The target is a putative Fis-like DNA-binding protein from Betaproteobacteria.

Target sequence: MKTIPIAESVRANLQKYLDDLQGIPPTNLHAMLMAAVEKPLLEFVLERTGNNQSLASQWLGIHRNTLRKKMQEQDLLL

Starting binder, a 75-residue minibinder: PSPAERARDRQRRAARVLRAAANFLRGFPGDRRLSRRTRRLADAVQRGEGAPELELLRRRHGGPFSHIVAILREQ

Predicted structure:
């Protein structure tokens, strides 16, 4: 299995985003990237824990209530 | 430039930011559903429409949607 270093992927995707802006200055890059990274992290852990939020929160190292809030923000709640 | 020309310029710039966000969502996090929704919103915003959907997405996802609202509200 072949993987891409995380830093390379982040730089490439941010560069593409800047190119698409065509000179419009970006704002909110920090929030945009953190939200984008968080969603696949939550999906990965929820998938592997069978949607067990207690176990998922343990894997993530965050409290269960925090996980629920993040799931709502990422449109992952039922 | 006239007020109508300024409004069209704001709409074009807002739509460009939305399309950039849609491409980012499809590429890096791989969220095709949100990417397609965002691209459809870009088309609506370029037509001067889409304010309710934009506000909903801004509240839920933040990031570039806040930037787009700021562009559309420039004087």
């Amino acid at each position: 299995m072949k993987t891409i270093p995380i830093a390379e992927s982040v730089r490439a995707n941010l560069q593409k985003y800047l190119d698409d802006l065509q000179g419009i200055p970006p704002t909110n890059l920090h929030a945009m990237l953190m939200a984008a990274v968080e969603k696949p992290l939550l999906e990965f852990v929820l998938e592997r824990t069978g949607n067990n939020q207690s176990l998922a929160s343990q894997w993530l190292g965050i409290h269960r209530n925090t996980l629920r809030k993040k799931m709502q923000e990422q449109d992952l709640l039922l | 430039p006239s007020p109508a020309e300024r409004a069209r310029d704001r709409q074009r710039r807002a739509a460009r930011v939305l399309r950039a966000a849609a491409n980012f969502l499809r590429g890096f996090p791989g969220d095709r559903r949100l990417s397609r929704r965002t691209r459809r919103l870009a088309d609506a915003v370029q037509r001067g429409e889409g304010a309710p959907e934009l506000e909903l997405l801004r509240r839920r996802h933040g990031g570039p949607f806040s930037h787009i609202v700021a562009i559309l509200r420039e004087q």

The structures, and the effect of every substitution described here, are computed from models of the interface; none has been measured by experiment.

### Ala20 to Leu

The first variant replaces the binder's Ala20, in helix 1, with Leu. It ranks far lower than the starting design, which stays the running best. Ala20 sits against the target's Tyr17, Asp20 and Leu21, all on one helix. With Leu there, the model no longer settles on a trustworthy placement of the binder, so no new contacts can be read. A likely reason is size: the small Ala fits closely against this helix, and the bulkier Leu may not.

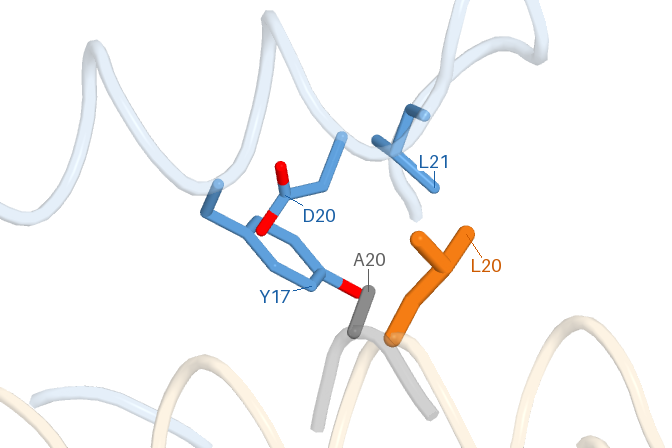
Close-up of Ala20 to Leu beside the target's Tyr17, Asp20 and Leu21, with the old side chain gray, the new one orange and the target's residues blue. Throughout, dashed lines are the polar contacts of just the one model drawn; the discussion ignores those that don't recur across predictions.

### Arg16 to Tyr

One turn earlier in helix 1, Arg16 of the binder becomes Tyr. The predicted loss is again large, and the starting design is retained. Arg16 lies along the target's Leu21, Gln22 and Ile24, where the helix gives way to a loop, and it also hydrogen-bonds to Gln22. The Tyr variant yields no dependable pose, so what replaces these contacts is unknown. The change removes a long, charged side chain that combines packing with a polar contact, which may be what this spot needs.

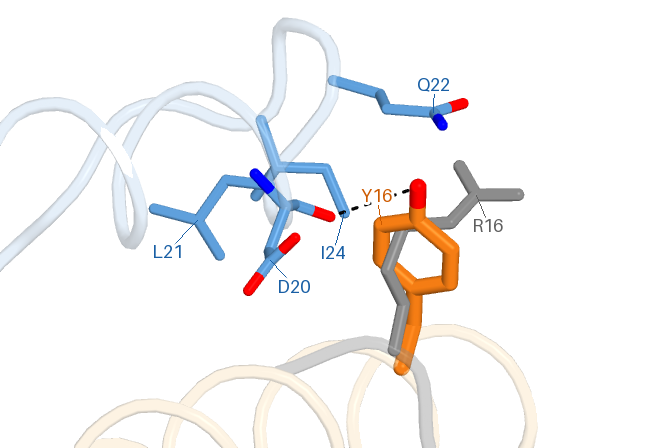
Close-up of Arg16 to Tyr, with the target's Asp20, Leu21, Gln22 and Ile24.

### Ala21 to Tyr

Next to Ala20 in helix 1, the binder's Ala21 is exchanged for Tyr. This variant ranks higher than the starting design and becomes the running best, so Tyr21 is carried forward. Ala21 makes only slight contact with the target's Tyr17. The new Tyr packs against Met32 on another target helix. The gain probably comes from size and aromaticity: a large ring can cover a Met side chain that Ala is too short to reach.

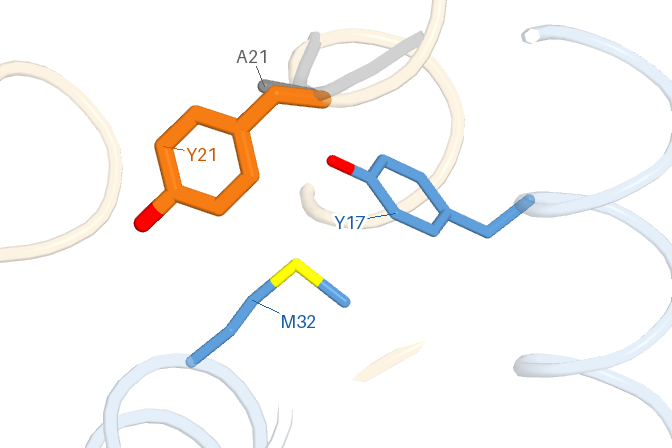
Close-up of Ala21 to Tyr, with the target's Tyr17 and Met32.

### Phe28 to Tyr

Phe28, at the end of the binder's helix 1, is changed to Tyr. The variant comes out behind in the prediction, and the running best keeps Phe28. In that design, Phe28 packs on the target's Ala36. Tyr28 loses this packing, and the contact now seen at the position is a hydrogen bond from its backbone to Asn13. The added hydroxyl makes the ring more polar, which may suit a nonpolar neighbor such as Ala36 less well.

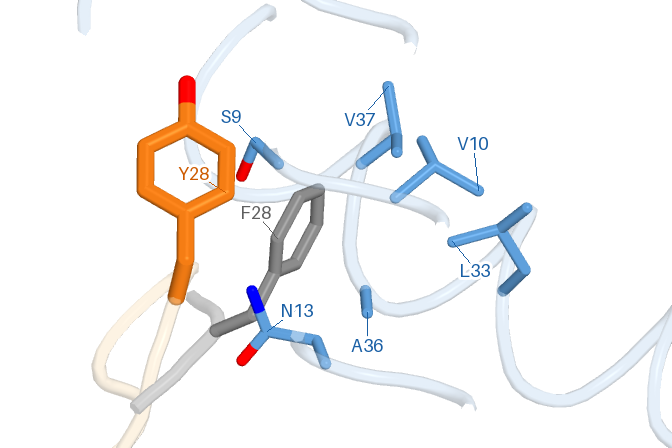
Close-up of Phe28 to Tyr, with the target's Ser9, Val10, Asn13, Leu33, Ala36 and Val37.

### Ala20 to Lys

The binder's Ala20 is substituted once more, this time by Lys. Predicted binding is greatly reduced, and Ala20 stays. The original residue packs on the target's Tyr17, Asp20 and Leu21; with Lys, as with Leu before it, the model gives no reliable pose. Lys could in principle attract the acidic Asp20, but any such benefit does not rescue the variant. Leu and Lys differ in charge yet share greater bulk, so size remains the simplest inference.

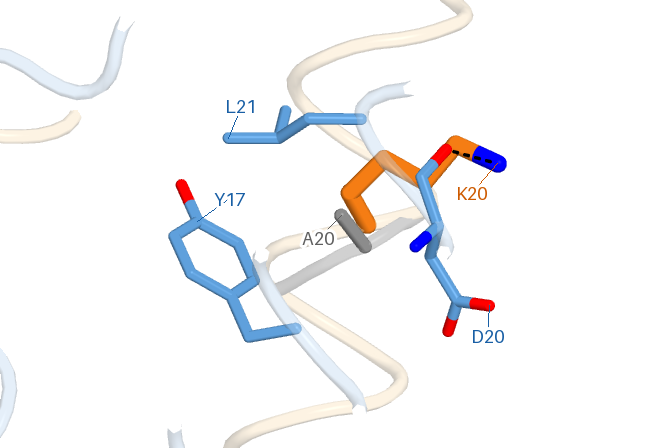
Close-up of Ala20 to Lys, with the target's Tyr17, Asp20 and Leu21.

### Phe24 to Leu

In the middle of the helix 1 contact surface, Phe24 of the binder becomes Leu. The variant falls far behind the running best, which is kept. Phe24 packs on four target residues: Asn13, Tyr17, Met32 and Ala36. Leu24 holds on to Asn13 and Met32 but loses Tyr17 and Ala36. Elsewhere, the binder's Asp31 now packs on Lys39, and the side chain of Arg60 hydrogen-bonds to the backbone of Gln72, without making up the difference. Leu is nonpolar too, but it is smaller and lacks the aromatic ring, so it probably fills this site less well.

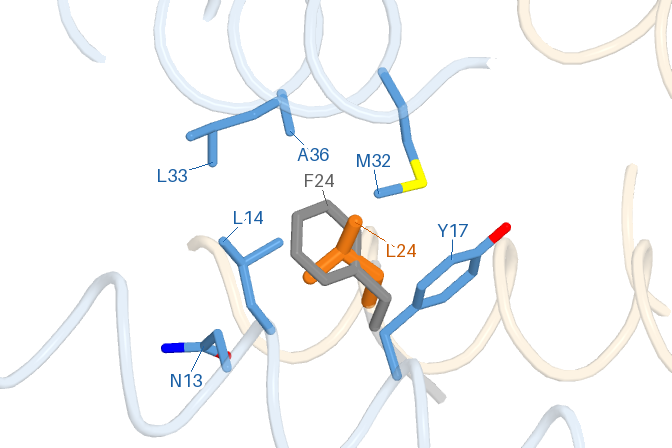
Close-up of Phe24 to Leu, with the target's Asn13, Leu14, Tyr17, Met32, Leu33 and Ala36.

### Phe24 to Tyr with Asp31 to Tyr

Two binder residues change together: Phe24 in helix 1 and Asp31 in the loop after it both become Tyr. The pair ranks lower than the running best, so neither substitution is kept. Tyr24 still packs on the target's Tyr17, Met32 and Ala36 and adds a side-chain hydrogen bond to the backbone of Met32, but its packing on Asn13 is gone. Tyr31 gives up a salt bridge with Lys39; in exchange it packs on Ala36 and Lys39 and hydrogen-bonds to Gln74 and to the backbone of Ala35. The loss of a charge pair is one plausible cost, but the two substitutions cannot be judged separately.

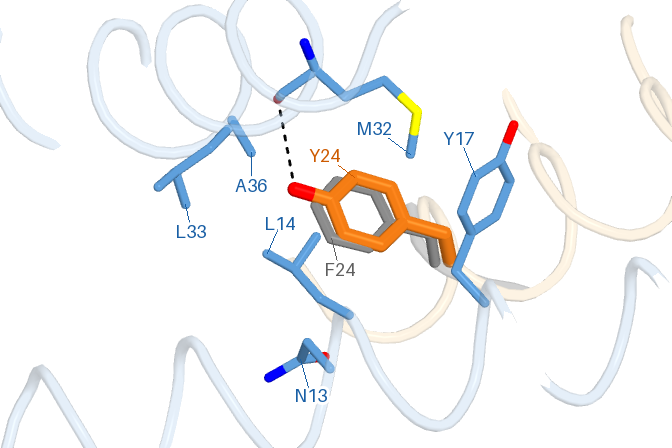
Close-up of Phe24 to Tyr, with the target's Asn13, Leu14, Tyr17, Met32, Leu33 and Ala36.

### Phe28 to Asn

Back at the end of helix 1, the binder's Phe28 is replaced by Asn. Predicted affinity is about the same, and the running best stays as it is. Phe28 packs on the target's Ala36, whereas the side chain of Asn28 hydrogen-bonds to the backbone of that same residue. One kind of contact seems to stand in for the other: a small polar side chain can offset lost packing if it finds a hydrogen-bonding partner.

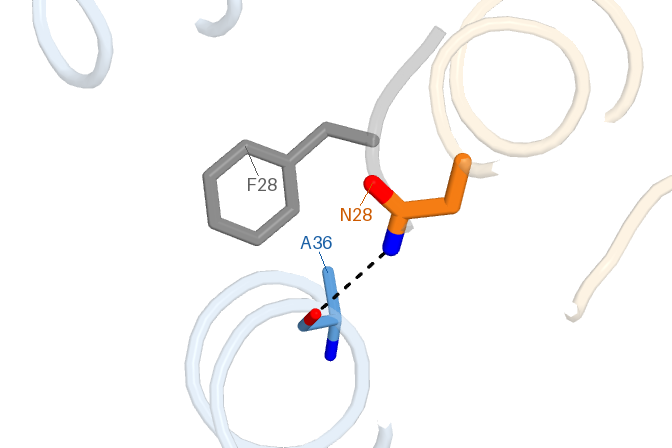
Close-up of Phe28 to Asn, with the old binder laid onto the new pose and the target's Ala36 shown.

### Phe28 to Ala

Ala now takes the place of the binder's Phe28. This variant ranks below the running best, and Phe28 remains. The packing on the target's Ala36 disappears, and Ala28 makes no lasting contact of its own. Ala is probably too small to reach the target from here and, unlike Asn, has no polar group in its side chain to compensate.

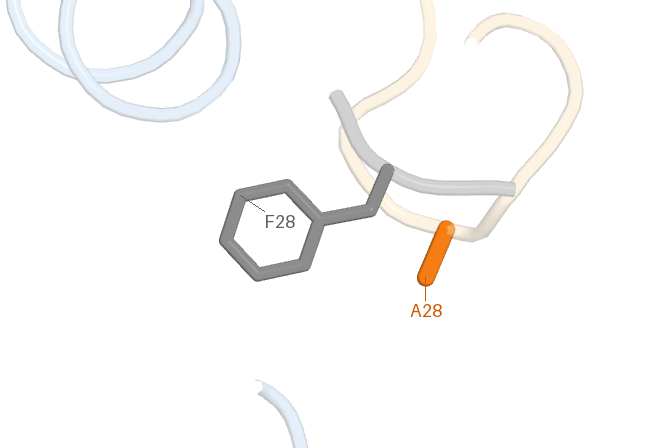
Close-up of Phe28 to Ala, with the old binder laid onto the new pose and no target residue near enough to be drawn.

### Tyr21 to Phe with Arg60 to Leu

This variant combines Tyr21 to Phe in helix 1 of the binder with Arg60 to Leu in helix 3. The prediction is a loss, and the running best keeps both Tyr21 and Arg60. Phe21 packs on the target's Met32 just as Tyr21 does. Arg60 lies lightly against Gln72, Glu73 and Asp75, while Leu60 grazes only Glu73. Removing a positive charge close to two acidic residues may contribute, but the paired change leaves open how much each substitution matters.

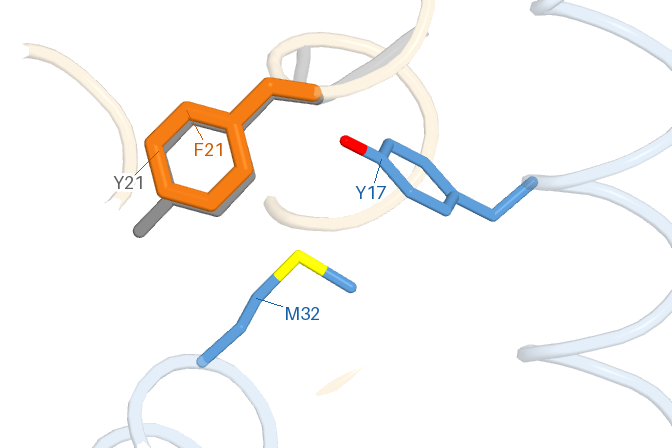
Close-up of Tyr21 to Phe, with the target's Tyr17 and Met32.

### His61 to Lys

In the loop after the binder's helix 3, His61 becomes Lys. Predicted binding is improved, and Lys61 joins Tyr21 in the running best. The contacts do not explain why. His61 has a side-chain hydrogen bond to the backbone of the target's Glu73; Lys61 loses it and only brushes Ala35. The binder's nearby Pro64 also stops packing on Met32. On contacts alone, one would expect a loss, so the reason for the gain stays open.

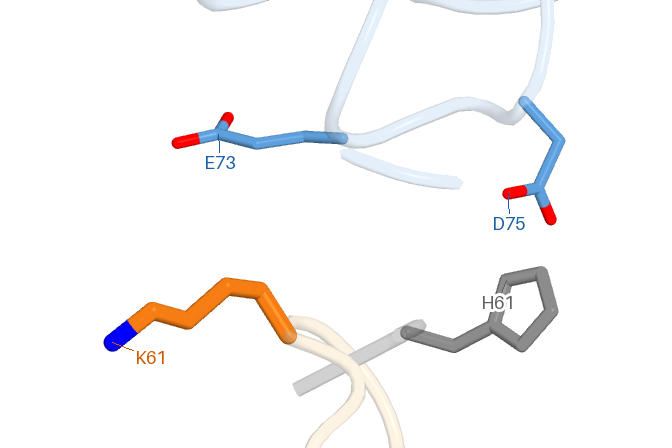
Close-up of His61 to Lys, with the target's Glu73 and Asp75.

### Phe28 to Val

The binder's Phe28 is tested as Val. The variant ranks lower, and the running best is unchanged. Phe28 now packs on both Ala36 and Val37 of the target; Val28 keeps Ala36 but loses Val37. Val is nonpolar like Phe but smaller, so it likely covers less of this surface.

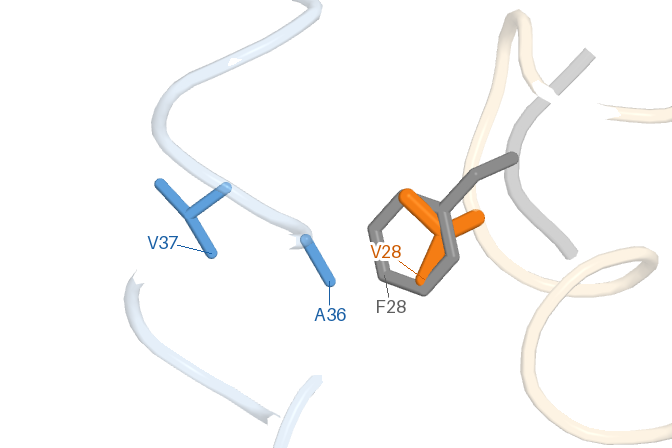
Close-up of Phe28 to Val, with the target's Ala36 and Val37.

### Gly27 to Asp with Gly62 to Ala

Two glycines of the binder change at once: Gly27 near the end of helix 1 to Asp, and Gly62 in the loop after helix 3 to Ala. Together they come out ahead in the prediction, and both enter the running best beside Tyr21 and Lys61. Gly27 has no lasting contact, and Asp27 touches Asn13 only lightly. Gly62 sits loosely near Asn28, Ala31, Met32 and Ala35, whereas Ala62 forms a backbone-to-backbone hydrogen bond with Met32. In addition, the side chain of Arg60 bonds to the backbone of Glu73, and the backbone of Lys61 to Asn28. These added hydrogen bonds may account for the gain, but it belongs to the pair and cannot be divided.

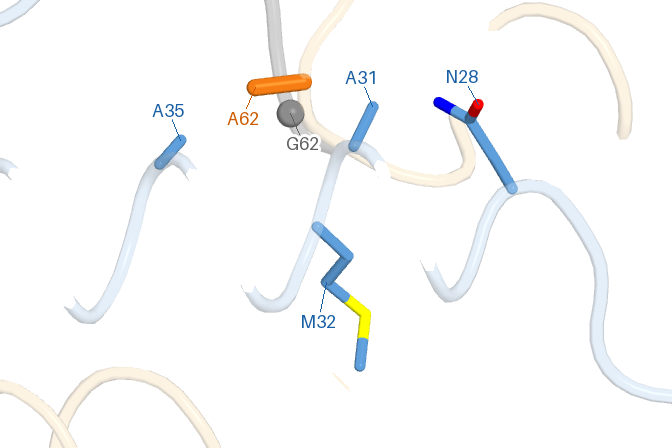
Close-up of Gly62 to Ala, with the target's Asn28, Ala31, Met32 and Ala35.

### Arg16 to Tyr, in the updated design

The binder's Arg16 is changed to Tyr again, now in the presence of the later substitutions. Predicted affinity falls, and Arg16 stays. This time the pose can be read. Tyr16 still packs on the target's Gln22 and Ile24 but loses Leu21 and the hydrogen bond to Gln22, and the binder's Arg13 no longer packs on Ile24. A new salt bridge between the binder's Asp27 and the target's Lys16 does not compensate. Tyr seems unable to match Arg's combination of reach and polar bonding.

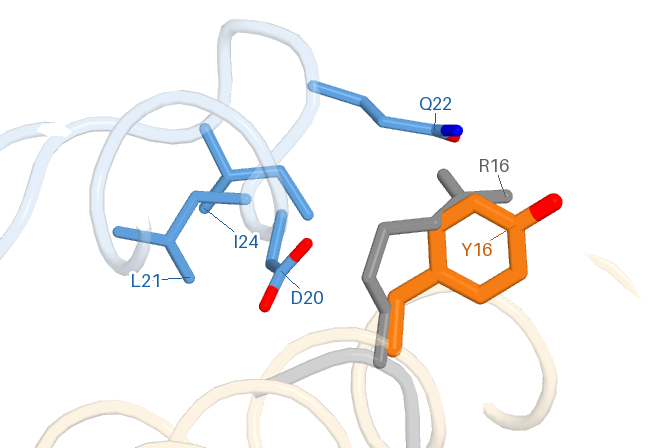
Close-up of Arg16 to Tyr in the updated design, with the target's Asp20, Leu21, Gln22 and Ile24.

### Arg60 to Lys

In helix 3 of the binder, Arg60 gives way to Lys. The two designs rank about level, so the running best keeps Arg60. Lys60 retains the salt bridge with the target's Asp75 but not the hydrogen bond to the backbone of Glu73. The model also pairs the binder's Asp27 with the target's Lys16. Preserving the positive charge is probably what matters most here.

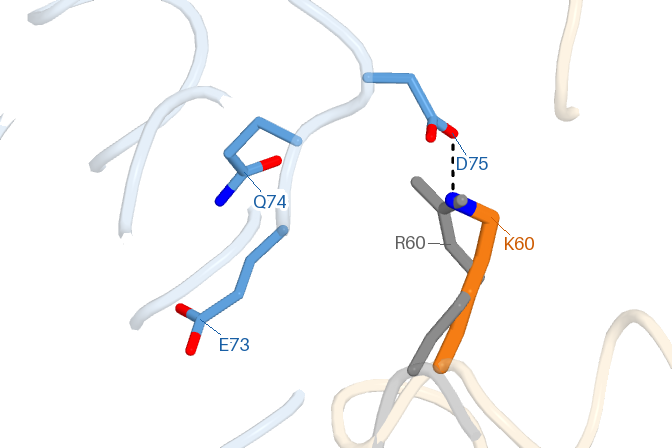
Close-up of Arg60 to Lys, with the target's Glu73, Gln74 and Asp75.

### Asn23 to Lys

Asn23, in helix 1 of the binder, is replaced by Lys. Predicted binding is essentially unchanged, and Asn23 is retained. Asn23 hydrogen-bonds to the target's Asp20, while Lys23 barely meets it. The binder's Asp27 again forms a salt bridge with Lys16, which may help to balance the lost hydrogen bond.

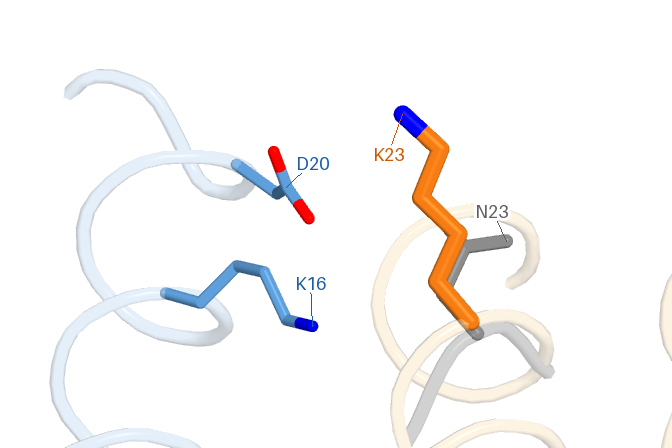
Close-up of Asn23 to Lys, with the target's Lys16 and Asp20.

### The best design

The overall best design carries four substitutions relative to the start: Ala21 to Tyr, Gly27 to Asp, His61 to Lys and Gly62 to Ala. It ranks far above the starting design, and its interface is modelled with confidence.

Final binder: PSPAERARDRQRRAARVLRAYANFLRDFPGDRRLSRRTRRLADAVQRGEGAPELELLRRRKAGPFSHIVAILREQ

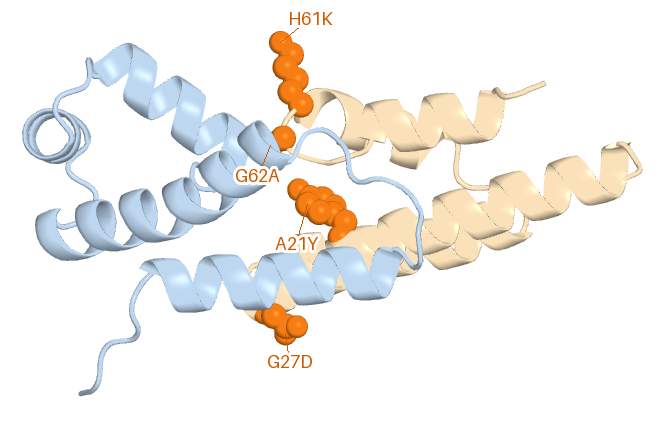
The whole final complex, with the target pale blue, the binder pale orange and the side chains that differ from the start shown as orange spheres.

### What this target wants from a binder

The predictions favor a binder whose first helix carries most of the interface. Position 20 should stay small: both Leu and Lys fare far worse than Ala against Tyr17, Asp20 and Leu21. Position 16 favors Arg, which packs along the end of the target helix and bonds to Gln22; Tyr ranks lower in both settings.

Position 24 favors a large aromatic side chain among Asn13, Met32 and Ala36. Leu is much too little, while Tyr was tried only alongside a change at Asp31, so its own effect is unknown. Position 21 gains from Tyr against Met32; whether Phe would serve as well is unresolved. At position 28, Phe is favored for packing on Ala36 and Val37. Asn does about as well through a hydrogen bond, but Ala, Val and Tyr all fall behind.

Near the target's acidic end, position 60 accepts either Arg or Lys facing Asp75; Leu lost ground only as part of a pair. Lys is preferred to His at position 61, for reasons the contacts leave unclear. Asp27 and Ala62 help as a pair, with unknown shares. Position 23 tolerates Asn or Lys near Asp20.

The things to avoid are bulk at position 20, trimmed side chains at 24, and a substitution at 28 that gives up packing without gaining a side-chain hydrogen bond.